Researcher: The target is an ankyrin repeat-containing protein from an unclassified Rhizobacter, possibly just one domain of it.

Target sequence: MPSIESWGDLLRDRSEADVISFIRQQPELVNVPDAVLSEYALEQAVFFEMRELVQVLLDLGANPDQLNDQGCLALHTAIELFERSPKVALQLVDVLLARGADLEARGYPDFTALHRACAVNAIPIAMMLIERGASLTAAAEAWVDGGRTPLDVAWTHRYQELASLLQSRGAKSVDDLPTP

Starting minibinder: MEKFEEKFEIYLEVFEDFPDFKNYFLKWVAKYVQYHVAKNGSVSKEDLAKIYLDEMDRNDFIFEFLKKKR

Predicted complex (target, then binder):
């Protein structure tokens, strides 16, 4: 069985070029979770902003929708980068979606990508997701009574400009949705 | 006001009752520590405290809900 101890340590300790050479020589590792944290190479490459490595992993068959044991997705990690590196975040979100990442895949706490973008006030990413057809009414956090829509998340954080843009596109609070 | 220690002790209580949240939270802290070490060569106590505070801020809505649910 192919194995790897830690993707995070590998990416921390070696240059992007060295990691690319490593994975090209061992492509069977591309979808193997590491032993220490059950992380996957693609999501870790996104977190470390290793843009070329992300492309190489996808070329080698990395699953862009791979969910780890703690509910982390590469697409959602790319969105989280907006706080630190907004241009890289936009580039990586675009790459992942172009390579087949599921726009509606759920990560912890039952968030879609649009919920995630609202949680970090990533207006350009939220607009990109909406243009790609992201659900404006998906309810997240099913353990909350009725759940929360992306608009609800934006309101909870008091991101007024984002909330207004969402409403202009037809987004609604969970309280304004029809009951079945 | 210095509310870190008070908030962190409540986080520890929430972690006891909600291990999925604990695992998610600590996994992200570990990621940010790894990134910080990659960029700066080391991580100080002050850096670590900031990493924890930032992660608490990101999860405030989950934390407040779980705190009430206890």

Modeller: All structures and binding changes here come from computational prediction, not laboratory measurement.

Researcher: What does Lys31Gln do in the binder's second helix?

Modeller: The predicted effect is large and positive. The starting design has no reliable binding pose, whereas this one settles with Gln31 hydrogen bonding to the target's Gln44 and resting against its Phe47. A shorter, neutral amide probably suits this partly polar, partly aromatic spot better than a charged amine. This design becomes the incumbent.

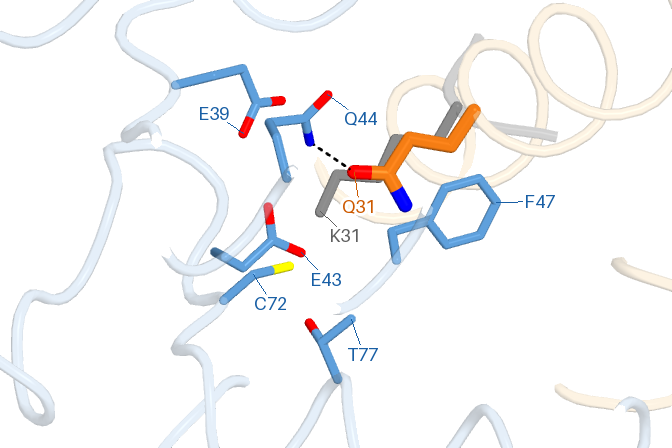
Lys31Gln near the target's Gln44 and Phe47, with the old side chain gray, the new one orange and target residues blue. Throughout, dashed lines are the polar contacts of just the one model drawn; the text goes by what most predictions agree on, which may be fewer bonds.

Researcher: How about Trp28Met in helix 2 with Phe65Ile in helix 3?

Modeller: That pair comes out far behind in the prediction. Trp28 lies against the target's Phe47, Thr77 and Glu80, while methionine only grazes Cys72 and Glu80. Ile65 keeps the target's Trp143 but loses Val144. The binder's Tyr24 also loses its hydrogen bond to the target's Arg116, and new helix 3 contacts do not compensate. Losing broad aromatic surfaces plausibly hurts, though neither substitution is isolated.

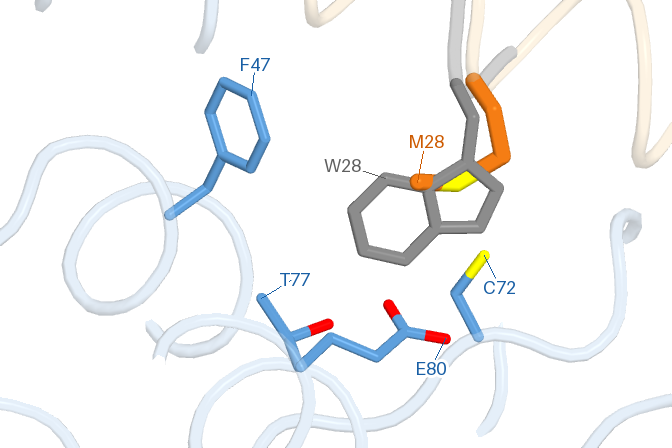
Trp28Met with the target's Phe47, Cys72, Thr77 and Glu80.

Researcher: And Asp20Pro with Lys27Tyr, both in helix 2?

Modeller: This is a much poorer predicted binder. Lys27 forms salt bridges with the target's Glu39 and Glu43. Tyrosine still touches Glu39 and hydrogen bonds to Glu43, but cannot pair charges with them, and the binder's Gln31 loses its hydrogen bond. Position 20 skims the target's Tyr108 either way, although proline could disturb the helix. Either substitution might be responsible.

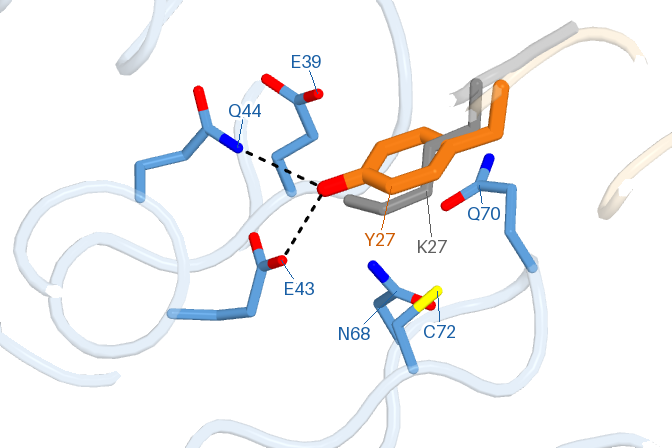
Lys27Tyr with the target's Glu39, Glu43, Gln70 and Cys72.

Researcher: What happens with Tyr24Ile, in the same helix?

Modeller: It underperforms badly in silico, with no dependable pose. Tyr24 sits against the target's Cys72 and Tyr108 and hydrogen bonds to Arg116. Isoleucine has neither the flat ring nor the hydroxyl, so it probably cannot fill both roles.

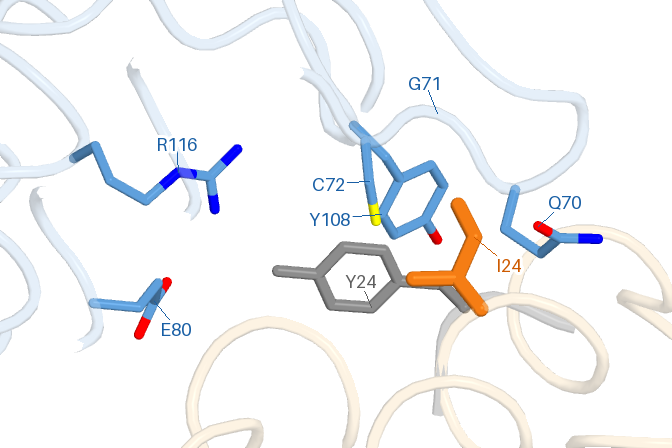
Tyr24Ile laid onto the earlier design's pose, near the target's Cys72, Tyr108 and Arg116.

Researcher: What about Tyr24His?

Modeller: It is predicted to bind much more weakly. Histidine keeps contact with the target's Tyr108 but loses Cys72 and the bond to Arg116, despite some added packing from helix 3. Its smaller ring seems to lack tyrosine's reach.

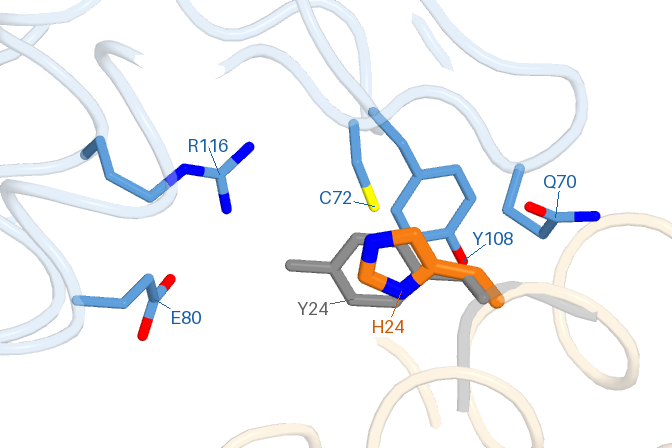
Tyr24His with the target's Cys72, Tyr108 and Arg116.

Researcher: How does Arg58Phe fare in helix 3?

Modeller: The predicted effect is strongly negative, and the pose becomes uncertain. Arg58 makes a salt bridge with the target's Glu83. An uncharged ring cannot replace that, which suggests arginine helps anchor this helix.

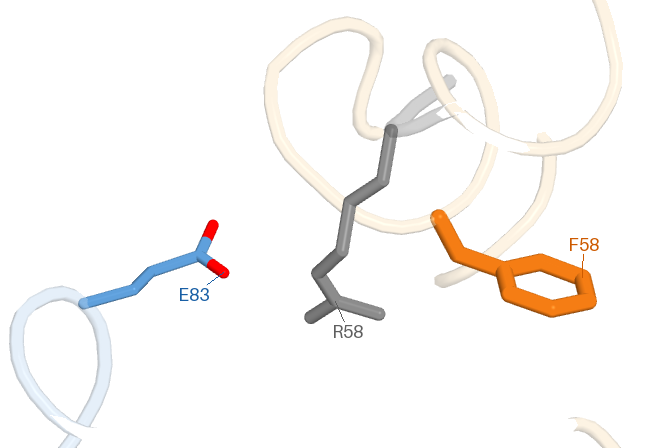
Arg58Phe placed on the earlier design's pose, beside the target's Glu83.

Researcher: And Phe21Leu in helix 2?

Modeller: It comes out far behind in the prediction. Both side chains lean on the target's Tyr108, and the binder's Phe61 even gains contact with the target's Thr156, so the contacts do not explain the drop. An aromatic ring may simply fit better here.

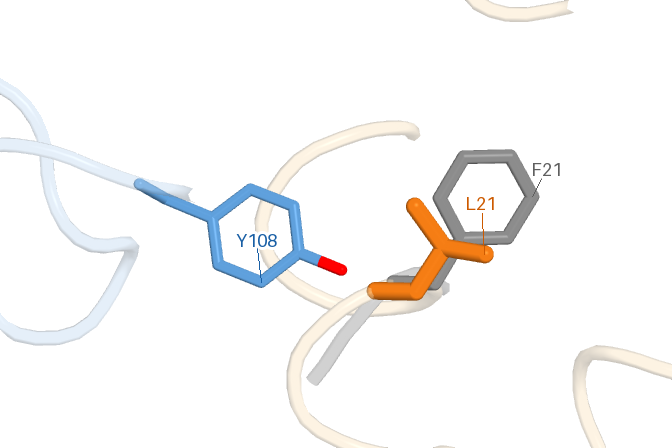
Phe21Leu beside the target's Tyr108.

Researcher: What comes of Gln34Tyr with Tyr35Asp, further along that helix?

Modeller: Together they give a far poorer predicted binder, without a trustworthy pose. Gln34 hydrogen bonds to the target's Asp9 and touches Gly8 and Arg12, while Tyr35 rests on Phe47 and Arg84. A bulky ring may crowd the first site, and a small acid may leave the second uncovered, but their effects cannot be separated.

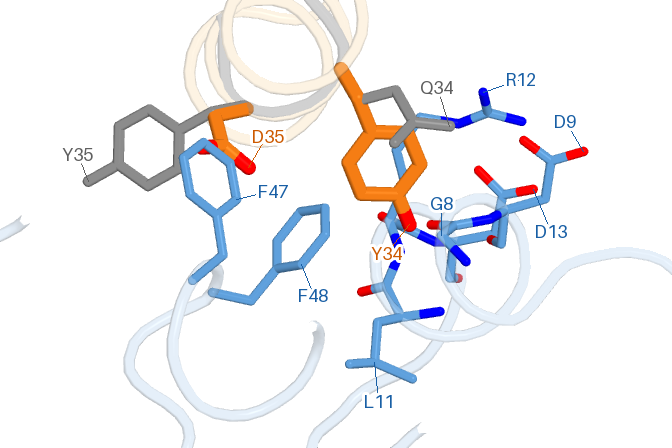
Gln34Tyr and Tyr35Asp laid onto the earlier design's pose, near the target's Gly8, Asp9, Arg12 and Phe47.

Researcher: How about Phe61Gln with Phe65Met in helix 3?

Modeller: The predicted effect is negative. Phe61 lies against the target's Phe111 and His157. Glutamine gives up Phe111, while touching Thr156 and hydrogen bonding to His157. Met65 retains phenylalanine's partners, Trp143 and Val144. The new hydrogen bond apparently does not repay the lost aromatic packing, though either substitution could contribute.

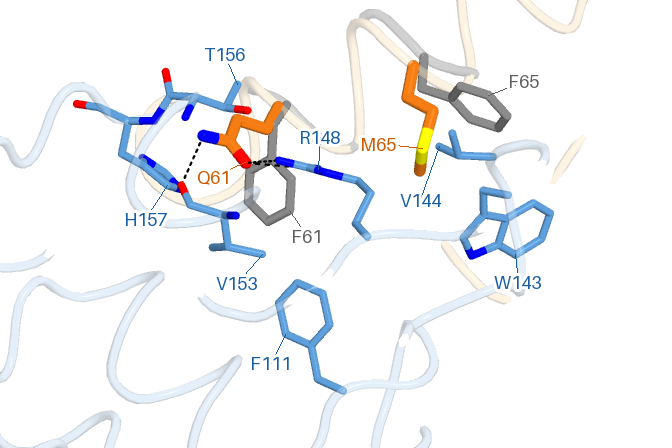
Phe61Gln and Phe65Met with the target's Phe111, Trp143, Val144, Thr156 and His157.

Researcher: And Val37Leu in helix 2 with Leu66Phe in helix 3?

Modeller: That variant underperforms by a wide margin in silico. Val37 just brushes the target's Arg12, and leucine finds no consistent partner. Position 66 only skims Tyr108 before and after. The binder's Gln34 loses the target's Gly8 and its Phe61 gains Thr156, but such small shifts leave the loss unexplained.

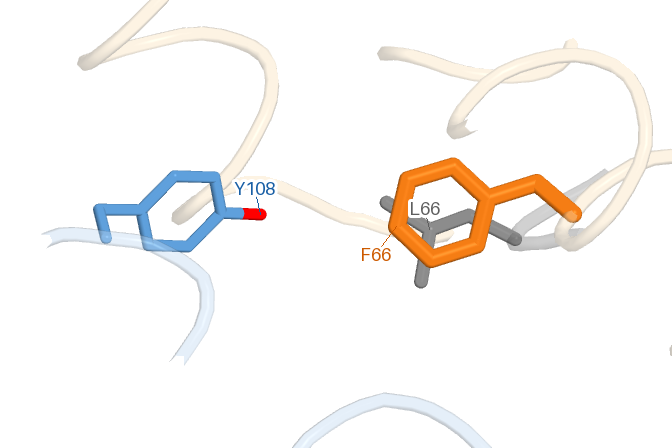
Leu66Phe beside the target's Tyr108.

Researcher: What do Lys27Arg and Ala38Lys do in helix 2?

Modeller: The pair outperforms the incumbent in silico. Arg27 preserves the salt bridges to the target's Glu39 and Glu43 and the packing against Gln70 and Cys72. Where Ala38 hardly reaches the target's Arg12, lysine lies along Arg12 and Phe48 and hydrogen bonds to the backbone of Leu11, Arg12 and Arg14. Those carbonyls, where a target helix ends, are natural partners for a positive amine.

The binder's Gln34 also trades its Gly8 contact for a hydrogen bond to Arg12, and its Ile62 now meets the target's Trp143. The contacts change more at position 38, but neither substitution is tested alone. Both join Gln31 in the new incumbent.

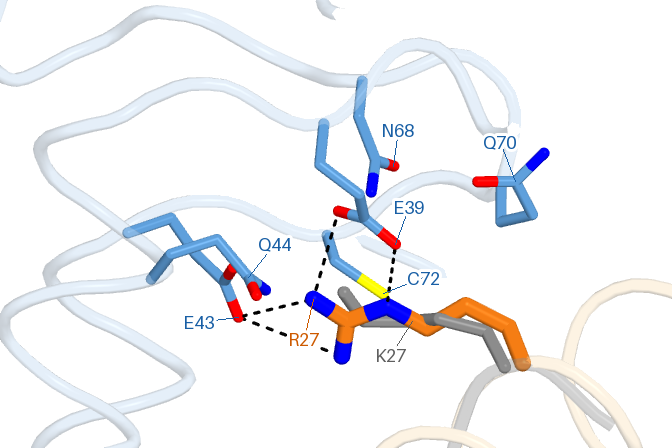
Lys27Arg with the target's Glu39, Glu43, Gln70 and Cys72.

Researcher: How does Gln34Asp in helix 2 fare with Leu48Ile in helix 3?

Modeller: The variant is predicted to bind far more weakly and has no reliable pose. Gln34 hydrogen bonds to the target's Asp9 and Arg12. Aspartate is shorter, lacks the amide donor and could repel Asp9. Leu48 has no lasting target contact, but changing it might affect the binder's fold, so the cause stays open.

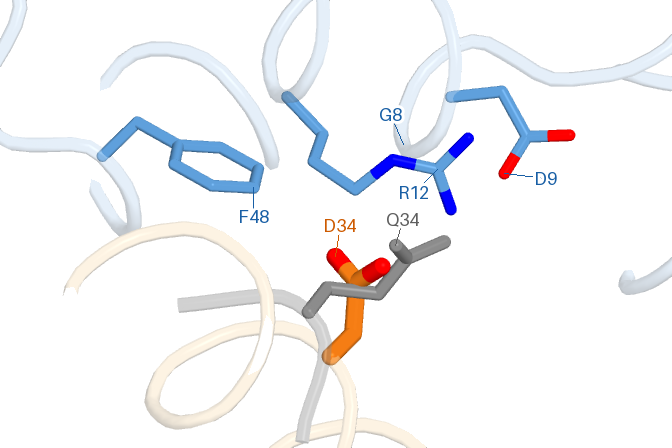
Gln34Asp placed on the earlier design's pose, near the target's Asp9 and Arg12.

Researcher: What about Tyr24Phe?

Modeller: Its predicted effect is large and negative. The ring still meets the target's Cys72 and Tyr108, but the hydrogen bond to Arg116 is gone. Elsewhere, the binder's Tyr35 gains a hydrogen bond to the target's Glu49, and its Phe61 loses Arg148. Since only a hydroxyl is removed, the Arg116 bond looks important, consistent with the isoleucine and histidine trials.

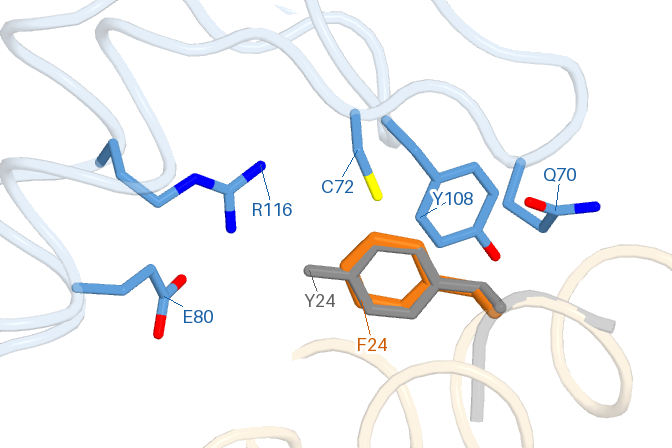
Tyr24Phe with the target's Cys72, Tyr108 and Arg116.

Researcher: And Ile62Glu in helix 3?

Modeller: It falls far behind in the prediction, with no settled pose. Ile62 sits against the target's Trp143. Glutamate would put a charge beside that largely nonpolar ring, probably giving up hydrophobic packing and shedding water at a cost.

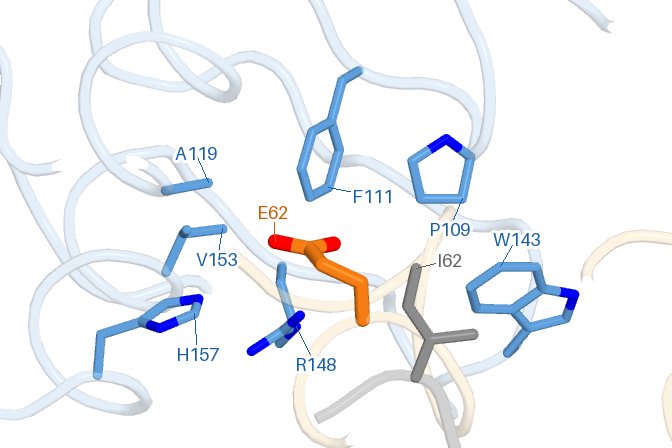
Ile62Glu laid onto the earlier design's pose, near the target's Pro109, Phe111 and Trp143.

Researcher: What if Arg27Tyr accompanies Ile62Glu?

Modeller: This is a much poorer predicted binder than the incumbent, again without a dependable pose. Tyrosine removes the charge that pairs with the target's Glu39 and Glu43. However, Ile62Glu alone already unsettles the complex, so this trial says little about position 27.

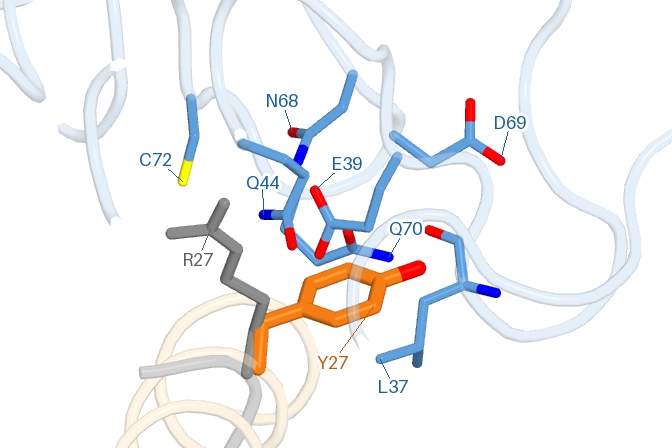
Arg27Tyr placed on the earlier design's pose, near the target's Glu39, Gln70 and Cys72.

Researcher: How about Arg58Lys?

Modeller: It underperforms heavily in silico, and no reliable pose emerges. Lysine could in principle keep the salt bridge to the target's Glu83, so positive charge alone seems insufficient. Arginine's longer reach and forked hydrogen-bonding tip, which both lysine and phenylalanine lack, may be what matters.

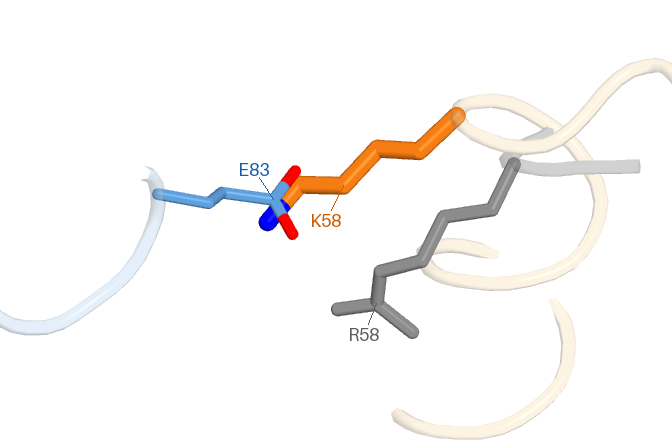
Arg58Lys laid onto the earlier design's pose, beside the target's Glu83.

Researcher: And Tyr24Phe together with Ile62Glu?

Modeller: The combination is predicted to bind much more weakly, with an uncertain pose. It removes the hydroxyl that bonds to the target's Arg116 and the nonpolar side chain against Trp143. Each substitution is costly alone, and neither rescues the other.

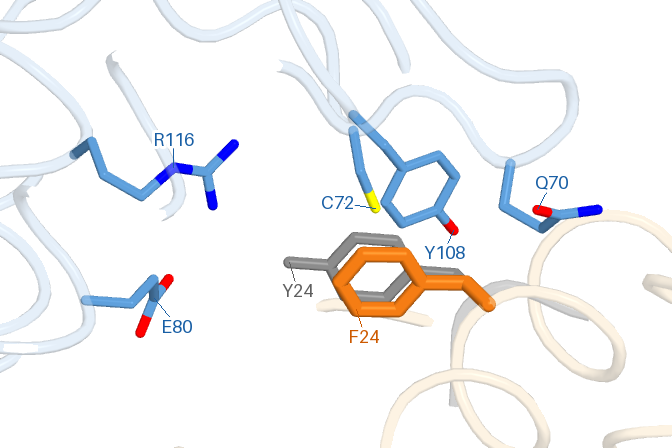
Tyr24Phe placed on the earlier design's pose, near the target's Cys72, Tyr108 and Arg116.

Researcher: What does Glu5Leu in helix 1 do with Asp20Pro in helix 2?

Modeller: That pair lands far behind in the prediction and yields no trustworthy pose. Glu5 has no persistent target contact and Asp20 only grazes the target's Tyr108, so direct contacts explain little. Proline may distort the helix, which would also fit its pairing with Lys27Tyr, but it is never tested alone.

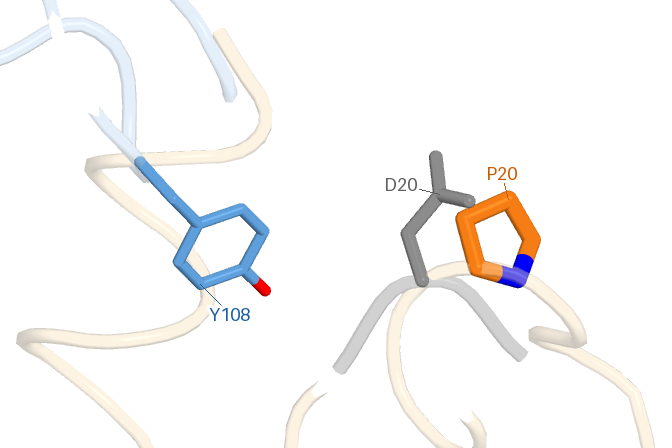
Asp20Pro laid onto the earlier design's pose, beside the target's Tyr108.

Researcher: Which design is best overall?

Modeller: The incumbent carrying Lys27Arg, Lys31Gln and Ala38Lys. It is a far better predicted binder than the start, with a confidently modelled interface.

Final sequence: MEKFEEKFEIYLEVFEDFPDFKNYFLRWVAQYVQYHVKKNGSVSKEDLAKIYLDEMDRNDFIFEFLKKKR

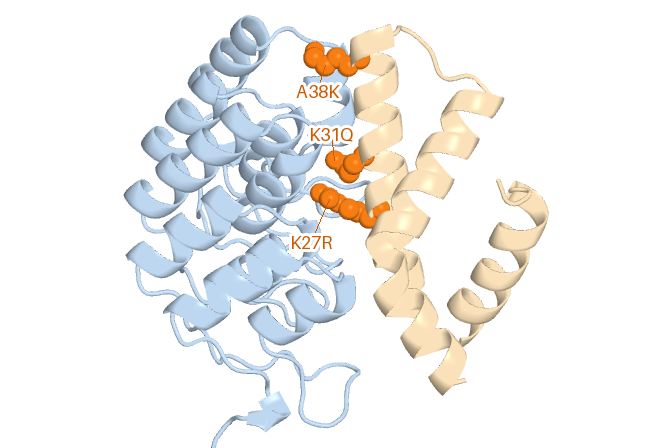
The whole final complex, with the target pale blue, the binder pale orange and side chains that differ from the start as orange spheres.

Researcher: What does this target want from a binder?

Modeller: The predictions favor aromatic packing interspersed with well-placed polar groups along helices 2 and 3. Single substitutions give the clearest evidence. They support the binder's Gln31 at the target's Gln44 and Phe47, Tyr24 with its hydroxyl at Arg116, Phe21 against Tyr108, arginine specifically at 58 for Glu83, and nonpolar Ile62 against Trp143.

Paired substitutions and contacts suggest the rest. The predictions favor a positive residue at binder position 27 for the target's Glu39 and Glu43, glutamine at 34 for Asp9 and Arg12, and lysine at 38 for the backbone around Arg12. The binder's Trp28, Tyr32 and Tyr35 surround the target's Phe47, while its Phe61 and Phe65 cover Phe111, His157, Trp143 and Val144.

They disfavor shrinking the interface aromatics, placing an acid at 62, and possibly proline at 20. Even conservative swaps such as Tyr24Phe and Arg58Lys are best avoided, since the modelled interface appears to depend on the exact reach and chemistry of those side chains.